# Design review: a nanobody against a Marinobacter DUF2267 domain-containing protein

Target, the DUF2267 domain-containing protein: MQSSINIVDHNIKTINTWLNDISNELDGIGEEEAWARLKAVLQTLRDRITVTEAADFAAQLPIIVRGLYFEGWHPAETPHKWRDRADYMDAFNHKLEGEANGEETLKAVLRVLDRHLDSNELIQIKEMHPKELWDLWPQ

Starting nanobody (VHH): EVQLVESGGGLVQPGRSLTLSCAASGSTISGYLMGWYRQAPGKQRELVAAIILLLTGYADSVKGRFTISRDNAKNSIYLQMNSLRPEDTALYYCARSSLVSLEPAYWGQGTQVTVSS

A model of the two together, with the target as the first chain:
């Protein structure tokens, strides 16, 4: 009974599916680049909402994705007050590593999240953002 | 280049404990699957413990006795080995996999653990 190692392997396959989807949305970017972009989007969402909202959202994530979501989190400093599009995109772009189209990246990763998560959960996170940002989310 | 250096091995009596350390340099271990493998004489190298972010996994032979942990600030992983048995005698290796893979990409030189009366 190697169930504990097999659980790790299963969860690796799960996040690989997410990373492959992100790569496909972004013109075949590599795995390291997809990882960095997933991280940046998840952590931008985390930092924009309250601690309670972030914990509720985290409960919906596969465990490796949840680990990525929580990495480096300073909950006492949240929510960050990025009220307009310029502030929000500045915060997101600072989390990006390497060369990236920020708005295209954000939209692409949000489409992948929408594919894999309960749509009600993602809509709740969207609605915690200012309405001028809502066009970044999939319809 | 990624380098992994194990330490903490030694000769111990059955029932005792050891802590192995693996210090990484050249790249962060954060976000990568890290593992402890062991190889006893005449046997194949086997994965005994793995860690990635919040998730840990153990081989059944060590479950409940061994604990893997990570300290990102020290760029290190550890293996706490309790209730050691003669069959735990092996050369223990630290490994870092490529991103999102169980396949090791980098190995340490190993540290010997010998459990004997």
């Amino acid at each position: 009974m190697q169930s504990s190692i097999n659980i790790v392997d299963h969860n690796i396959k799960t996040i690989n599916t997410w990373l492959n989807d992100i790569s496909n949305e972004l013109d075949g970017i590599g795995e390291e680049e997809a990882w960095a972009r997933l991280k940046a989007v998840l952590q931008t969402l985390r930092d924009r909402i309250t601690v309670t909202e972030a914990a509720d959202f985290a409960a919906q994530l596969p465990i490796i994705v949840r680990g990525l979501y929580f990495e480096g989190w300073h909950p006492a400093e949240t929510p960050h007050k990025w009220r307009d599009r310029a502030d929000y995109m500045d915060a997101f772009n600072h989390k990006l590593e390497g060369e990236a189209n920020g708005e295209e990246t954000l939209k692409a990763v949000l489409r992948v999240l929408d594919r894999h998560l309960d749509s009600n959960e993602l809509i709740q996170i969207k609605e915690m953002h200012p309405k001028e940002l809502w066009d970044l989310w999939p319809q | 280049e990624v380098q992994l250096v194990e330490s903490g091995g030694g000769l111990v009596q059955p029932g005792r404990s050891l802590t192995l350390s693996c210090a990484a340099s050249g790249s962060t271990i954060s976000g990568y699957l890290m593992g402890w493998y062991r190889q006893a004489p005449g046997k194949q190298r086997e994965l005994v413990a793995a860690i990635i972010l919040l998730l840990t996994g153990y081989a059944d032979s060590v479950k409940g006795r061994f604990t893997i942990s990570r300290d990102n600030a020290k760029n290190s992983i550890y293996l706490q080995m309790n209730s050691l048995r003669p069959e735990d005698t092996a050369l223990y290796y630290c490994a870092r996999s490529s991103l999102v893979s169980l396949e090791p990409a980098y190995w340490g030189q190993g540290t010997q653990v010998t459990v004997s009366s």

The site was mostly helical. The target presented hydrophobic side chains, including Ile5, Val8, Ile12, Trp35, Ile63, Ile64 and Leu68, alongside polar ones such as Asn16, Glu31, Glu32, Lys39 and Glu71. The starting nanobody engaged it through all three CDRs and part of the framework. Numbering runs sequentially along each chain and follows no antibody scheme. All structures and binding effects here were computed, not measured.

Each mutant was built on the best design so far, the incumbent, and compared with it.

## 1. Tyr32Thr

Tyr32, in CDR1, formed a hydrogen bond with target Glu32. With Tyr32Thr, predicted binding worsened sharply. The mutant could not be placed reliably on the target, so no contacts explained the loss, although the aromatic ring may have helped support the loop.

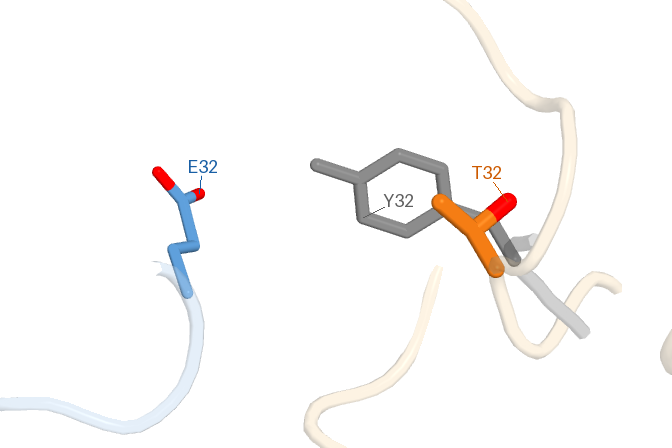
Tyr32Thr beside target Glu32, with the old side chain in gray, the new one in orange and the target in blue. Throughout, dashed lines are the polar contacts of just the one model drawn; some don't hold up in repeat predictions, and the text doesn't count them.

## 2. Leu54Phe

Leu54, in CDR2, rested against target Ile63, Arg66 and Gly67. Leu54Phe pushed modelled binding steeply downward. No trustworthy complex emerged; possibly a rigid ring could not follow the helix surface as leucine did.

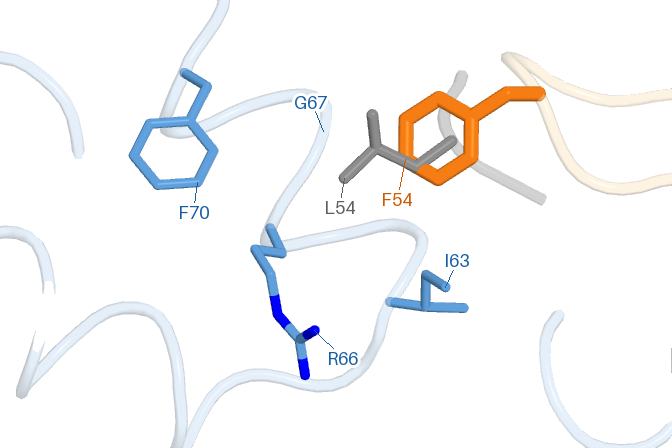
Leu54Phe with target Ile63, Arg66, Gly67 and Phe70.

## 3. Val100Ala

Val100, in CDR3, contacted target Ile15, Asn16, Leu19, Glu31 and Trp35, and its backbone hydrogen-bonded to Asn16. The Val100Ala mutant was predicted to bind more strongly than the starting design and became the incumbent.

Alanine only grazed target Ile12, Ile15, Asn16, Leu19 and Glu31, while binder Leu102 lost its packing against target Ile12. Since less contact came with a better result, the branched valine may have been crowding this spot.

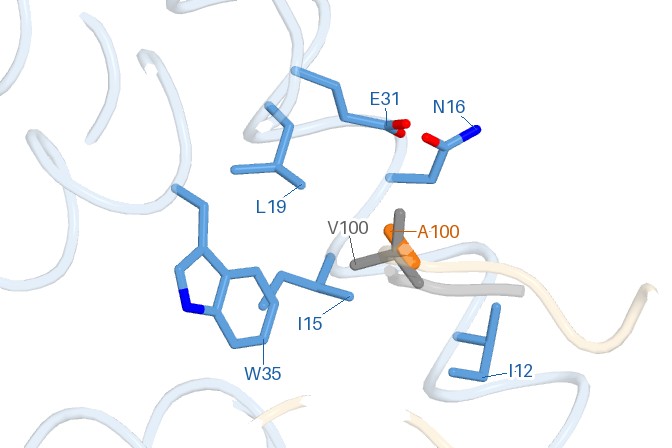
Val100Ala with target Ile12, Ile15, Asn16, Leu19, Glu31 and Trp35.

## 4. Ile52Met

Ile52, in CDR2, lay against target Ile64. The computed consequence of Ile52Met was a large loss of binding. The mutant's placement was too uncertain to show why. Methionine is also hydrophobic, so isoleucine's compact, branched shape may have been what mattered.

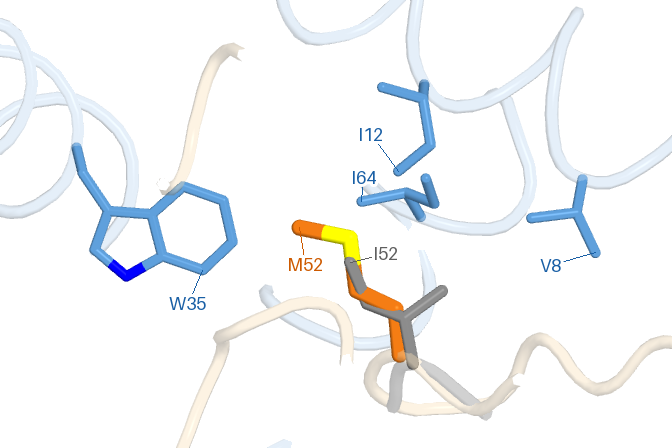
Ile52Met with target Val8, Ile12, Trp35 and Ile64.

## 5. Gly31Gln

Gly31, in CDR1, made only glancing contact with target Trp35. Gly31Gln moved predicted binding upward and joined Val100Ala in the incumbent.

The glutamine packed against target Trp35 and Glu71 and hydrogen-bonded to both. In CDR3, Ala100 gained packing against target Trp35, and Leu102 recovered it against target Ile12. An amide can both accept and donate hydrogen bonds, which probably suited a position next to an indole and a carboxylate.

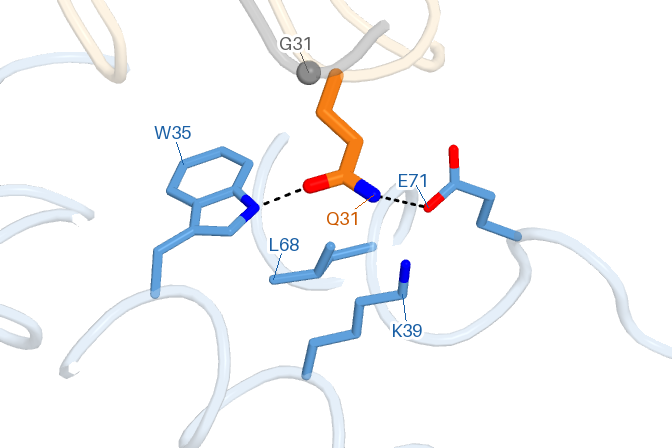
Gly31Gln with target Trp35, Lys39, Leu68 and Glu71.

## 6. Leu54Gln

In the incumbent, Leu54 leaned on target Arg66 and Gly67. In the model, the Leu54Gln mutant bound far less strongly than the incumbent.

Glutamine hydrogen-bonded to the backbone of target Ile63. Among several shifts elsewhere, binder Tyr32 regained a bond to target Glu32 that the incumbent lacked, while binder Ala100 lost its backbone bond to target Asn16 and its packing against Trp35. Together with the phenylalanine result, this suggested that position 54 needed both leucine's shape and its nonpolar character.

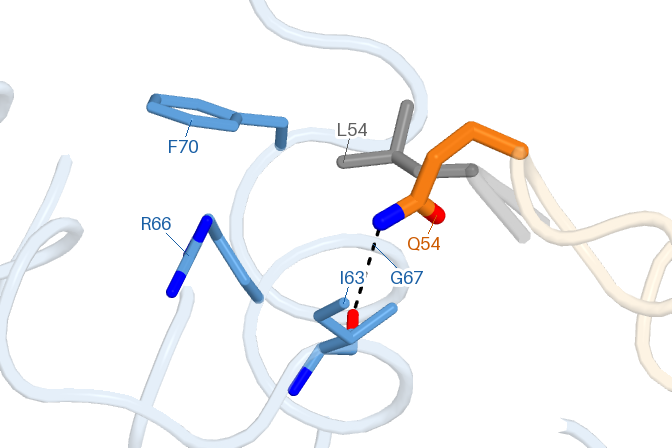
Leu54Gln with target Ile63, Arg66, Gly67 and Phe70.

## 7. Gly57Asp

Gly57, in CDR2, brushed target Ser4, Ile5 and Val8. With Gly57Asp, predicted binding deteriorated greatly.

Aspartate packed against target Ile5 and Val8 and hydrogen-bonded to the backbone of Ile7 and Val8. Binder Leu33 gained packing against target Val8, but binder Leu54 came away from target Arg66. The added contacts did not explain the loss; perhaps a side chain here disturbed the loop or its close approach to the helix.

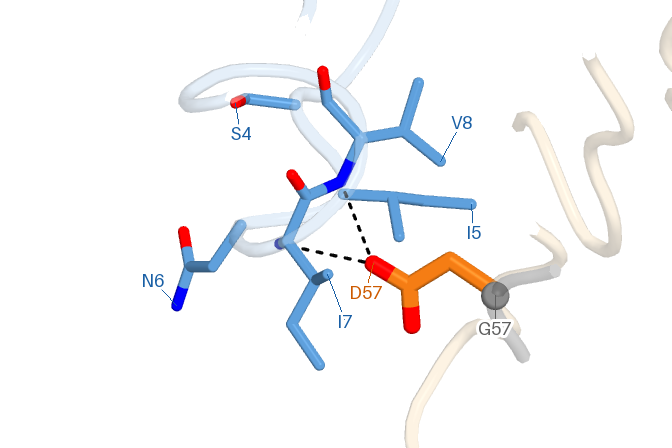
Gly57Asp with target Ser4, Ile5, Asn6, Ile7 and Val8.

## 8. Leu55Ile

Leu55, in CDR2, sat among target Val8, Asn11, Ile63 and Ile64. Leu55Ile drove computed binding sharply down. Isoleucine touched the same residues, leaving the cause unclear. Moving the branch point closer to the backbone may have spoiled a close fit between the target's helices.

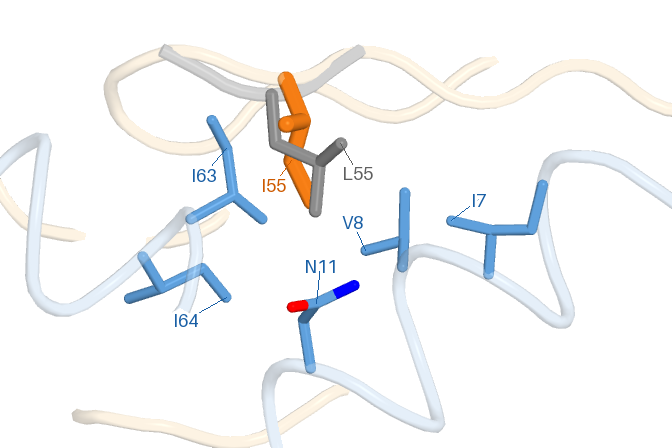
Leu55Ile with target Ile7, Val8, Asn11, Ile63 and Ile64.

## 9. Gln31Phe

Binder Gln31 engaged target Trp35 and Glu71 through both packing and hydrogen bonds. The Gln31Phe mutant was predicted to bind much more weakly than the incumbent.

The ring still lay against target Trp35, but both hydrogen bonds and the packing against Glu71 disappeared. Binder Ala100 also lost its hold on target Asn16 and Trp35, although binder Tyr32 and Leu33 gained contacts. Bulk alone was apparently no substitute for a polar group at position 31.

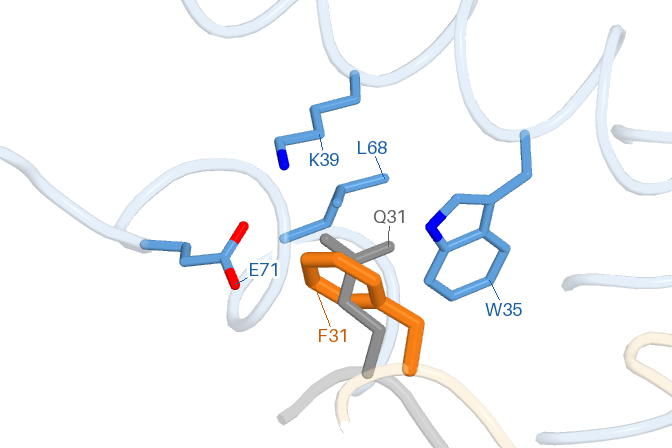
Gln31Phe with target Trp35, Lys39, Leu68 and Glu71.

## 10. Ser101Leu

Ser101, in CDR3, scarcely reached target Ile12. The modelled effect of Ser101Leu was a severe drop in binding.

Leucine only skimmed target Glu31, and neighbouring binder Ala100 traded its packing on target Trp35 for packing on Glu31. The larger hydrophobic side chain probably found nowhere to bury itself and unsettled the loop.

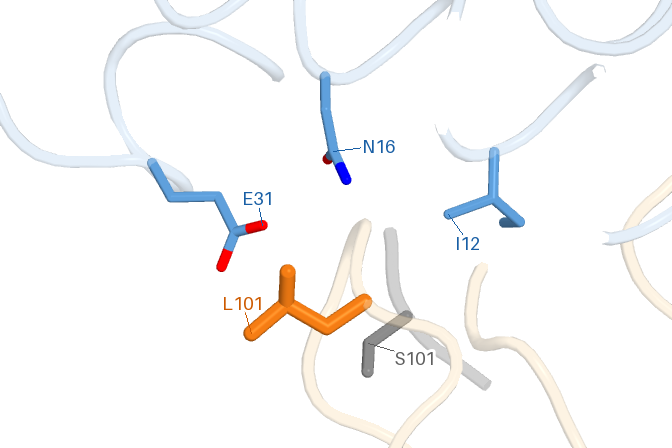
Ser101Leu with target Ile12, Asn16 and Glu31.

## 11. Gly57Ala

Binder Gly57 was still in light contact with target Ser4, Ile5 and Val8. Gly57Ala pushed predicted binding downward, though less than aspartate had. The methyl group pressed against target Ser4 and Ile5. A penalty for so small and neutral an addition pointed to limited room, or to a backbone conformation that favored glycine.

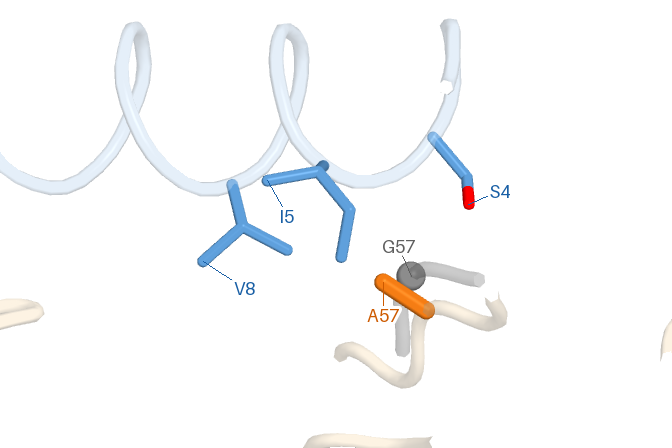
Gly57Ala with target Ser4, Ile5 and Val8.

## 12. Gln31Asp

Binder Gln31 bridged target Trp35 and Glu71 with hydrogen bonds. The Gln31Asp mutant was expected to bind about as strongly as the incumbent, which kept its glutamine.

Aspartate preserved the packing and hydrogen bond with target Trp35 and formed a salt bridge with Lys39, but brought its negative charge close to target Glu71. Attraction and repulsion may have roughly cancelled. Glutamine and aspartate shared the bond to target Trp35 that glycine and phenylalanine lacked, making it the likeliest useful feature.

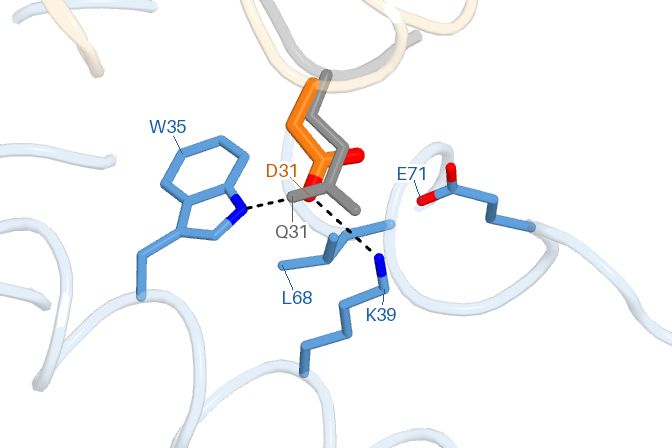
Gln31Asp with target Trp35, Lys39, Leu68 and Glu71.

## 13. Leu33Phe

Leu33, in CDR1, made only marginal contact with target Val8 and Ile12 in the incumbent. With Leu33Phe, computed binding worsened. Phenylalanine packed against both residues, so the contacts alone did not account for the decline. Accommodating the ring may have cost more than the packing returned.

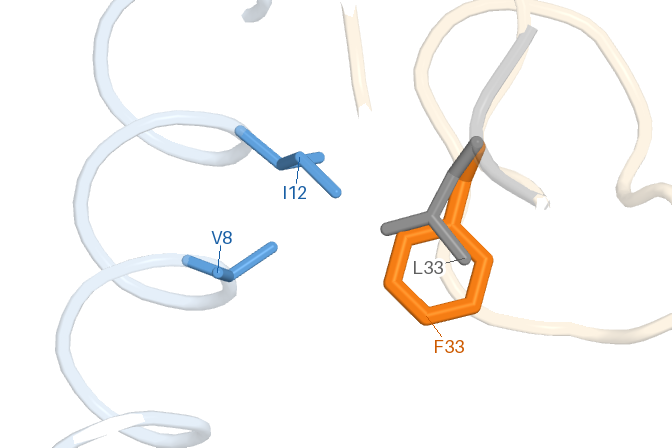
Leu33Phe with target Val8 and Ile12.

## 14. Gly57Met

Binder Gly57 lay just within reach of target Ser4, Ile5 and Val8. Gly57Met sent predicted binding far downward. No dependable binding arrangement was found, consistent with a position that had little room for a side chain, even a flexible hydrophobic one.

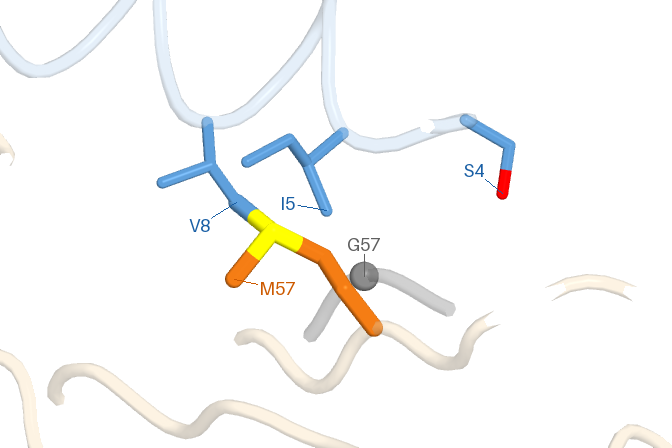
Gly57Met with target Ser4, Ile5 and Val8.

## 15. Gly57Gln

Gly57Gln placed a long polar side chain where the binder's glycine had grazed target Ser4, Ile5 and Val8. In the model, this mutant bound far less strongly than the incumbent.

Glutamine packed against target Ile5, Ile7 and Val8 and hydrogen-bonded to the backbone of the latter two. Binder Leu33 and Leu102 also settled against target Val8. The resemblance to aspartate suggested that negative charge had not been the main problem.

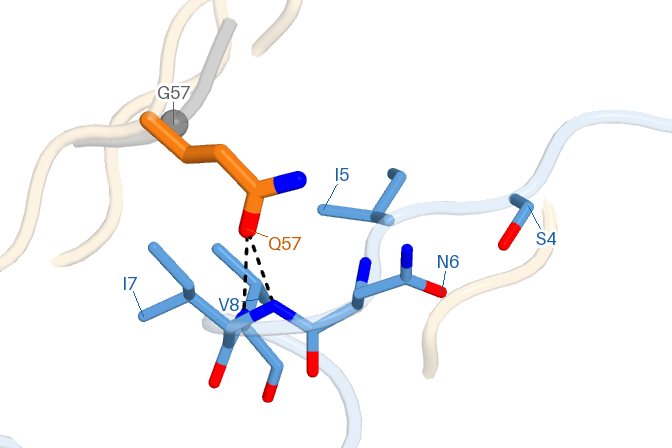
Gly57Gln with target Ser4, Ile5, Asn6, Ile7 and Val8.

## 16. Leu99Ile

Leu99, in CDR3, rested on target Glu31, Glu32 and Trp35. With Leu99Ile, predicted binding roughly held, and the incumbent stayed unchanged. Isoleucine kept the same partners. This surface seemed less sensitive to branching than the one around binder Leu55, perhaps because the flexible glutamates could adjust.

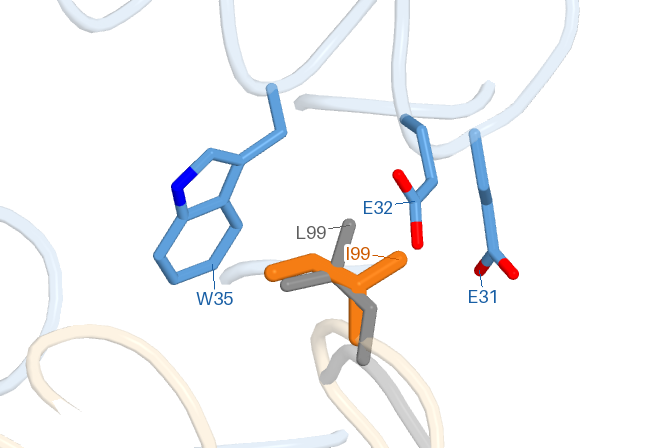
Leu99Ile with target Glu31, Glu32 and Trp35.

## 17. Leu53Val

Leu53, in CDR2, lay across target Ile64, Gly67 and Leu68. Leu53Val pulled modelled binding steeply down.

Valine packed against target Trp35 and Gly67, giving up Ile64 and Leu68. Despite some gains elsewhere, binder Gln31 lost its hydrogen bond to target Trp35, and binder Leu54 lost its packing against target Arg66 and Gly67. The shorter side chain probably could not span the hydrophobic patch and changed how the neighbouring residues sat.

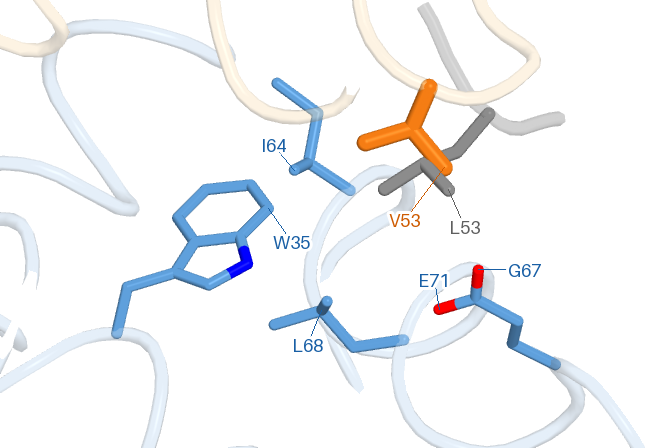
Leu53Val with target Trp35, Ile64, Gly67, Leu68 and Glu71.

## 18. Gly57Asn

Binder Gly57 had only slight contact with target Ser4, Ile5 and Val8. The Gly57Asn mutant was predicted to bind far more weakly than the incumbent.

Asparagine hydrogen-bonded to the backbone of target Ser4 and packed against Ile5, while binder Leu33 and Leu55 gained packing against target Val8 and Ile7, respectively. Again, the new contacts apparently could not make up for the space or backbone freedom that glycine provided.

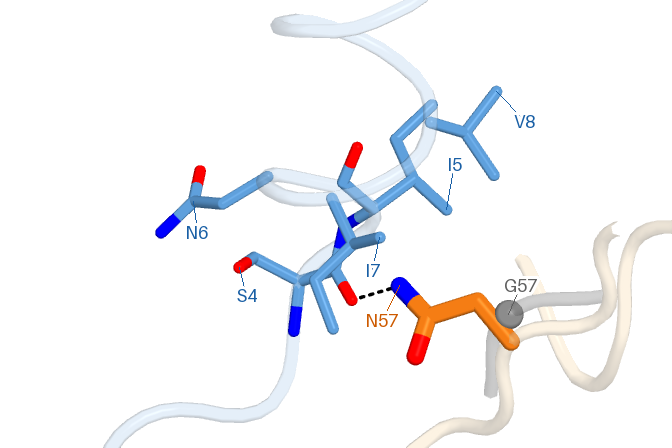
Gly57Asn with target Ser4, Ile5, Asn6, Ile7 and Val8.

## The best design and what the target favored

The best design was Gly31Gln/Val100Ala. It was predicted to bind far better than the starting nanobody, and its interface was modelled with confidence.

Final sequence: EVQLVESGGGLVQPGRSLTLSCAASGSTISQYLMGWYRQAPGKQRELVAAIILLLTGYADSVKGRFTISRDNAKNSIYLQMNSLRPEDTALYYCARSSLASLEPAYWGQGTQVTVSS

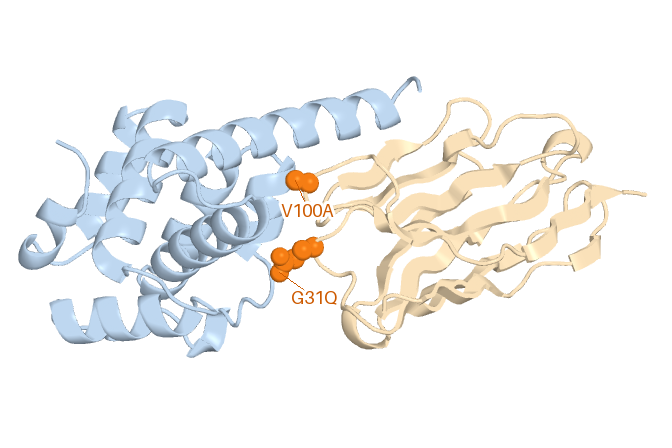
The whole final complex, with the target in pale blue, the binder in pale orange and the Gly31Gln/Val100Ala side chains as orange spheres.

The predictions favored a closely fitted aliphatic CDR2, with Ile52, Leu53, Leu54 and Leu55 covering target Val8, Asn11 and the helical face from Ile63 to Leu68. Every mutation tried in that stretch of the binder was very costly, even the conservative ones. Nearby, Gly57 outperformed all its tested replacements, whether small, hydrophobic, polar or charged.

In CDR1, the predictions favored a polar residue at position 31 that could hydrogen-bond to target Trp35, with glutamine and aspartate about equal. Binder Tyr32 was much preferred to threonine, even though its bond to target Glu32 was absent from the final complex. In CDR3, they favored leucine or isoleucine at 99 and the small alanine at 100, both lying against target Trp35, with the alanine's backbone bonded to target Asn16. Binder Ser30, Leu47, Tyr58, Asp60 and Leu102 also made contacts but were never varied.

The predictions argued against phenylalanine at binder positions 31, 33 and 54, leucine at 101, and a side chain at 57. Added contacts often accompanied weaker predicted binding, so the favored approach was to preserve the hydrophobic fit, keep positions 57 and 100 small, and give target Trp35 a hydrogen-bonding partner.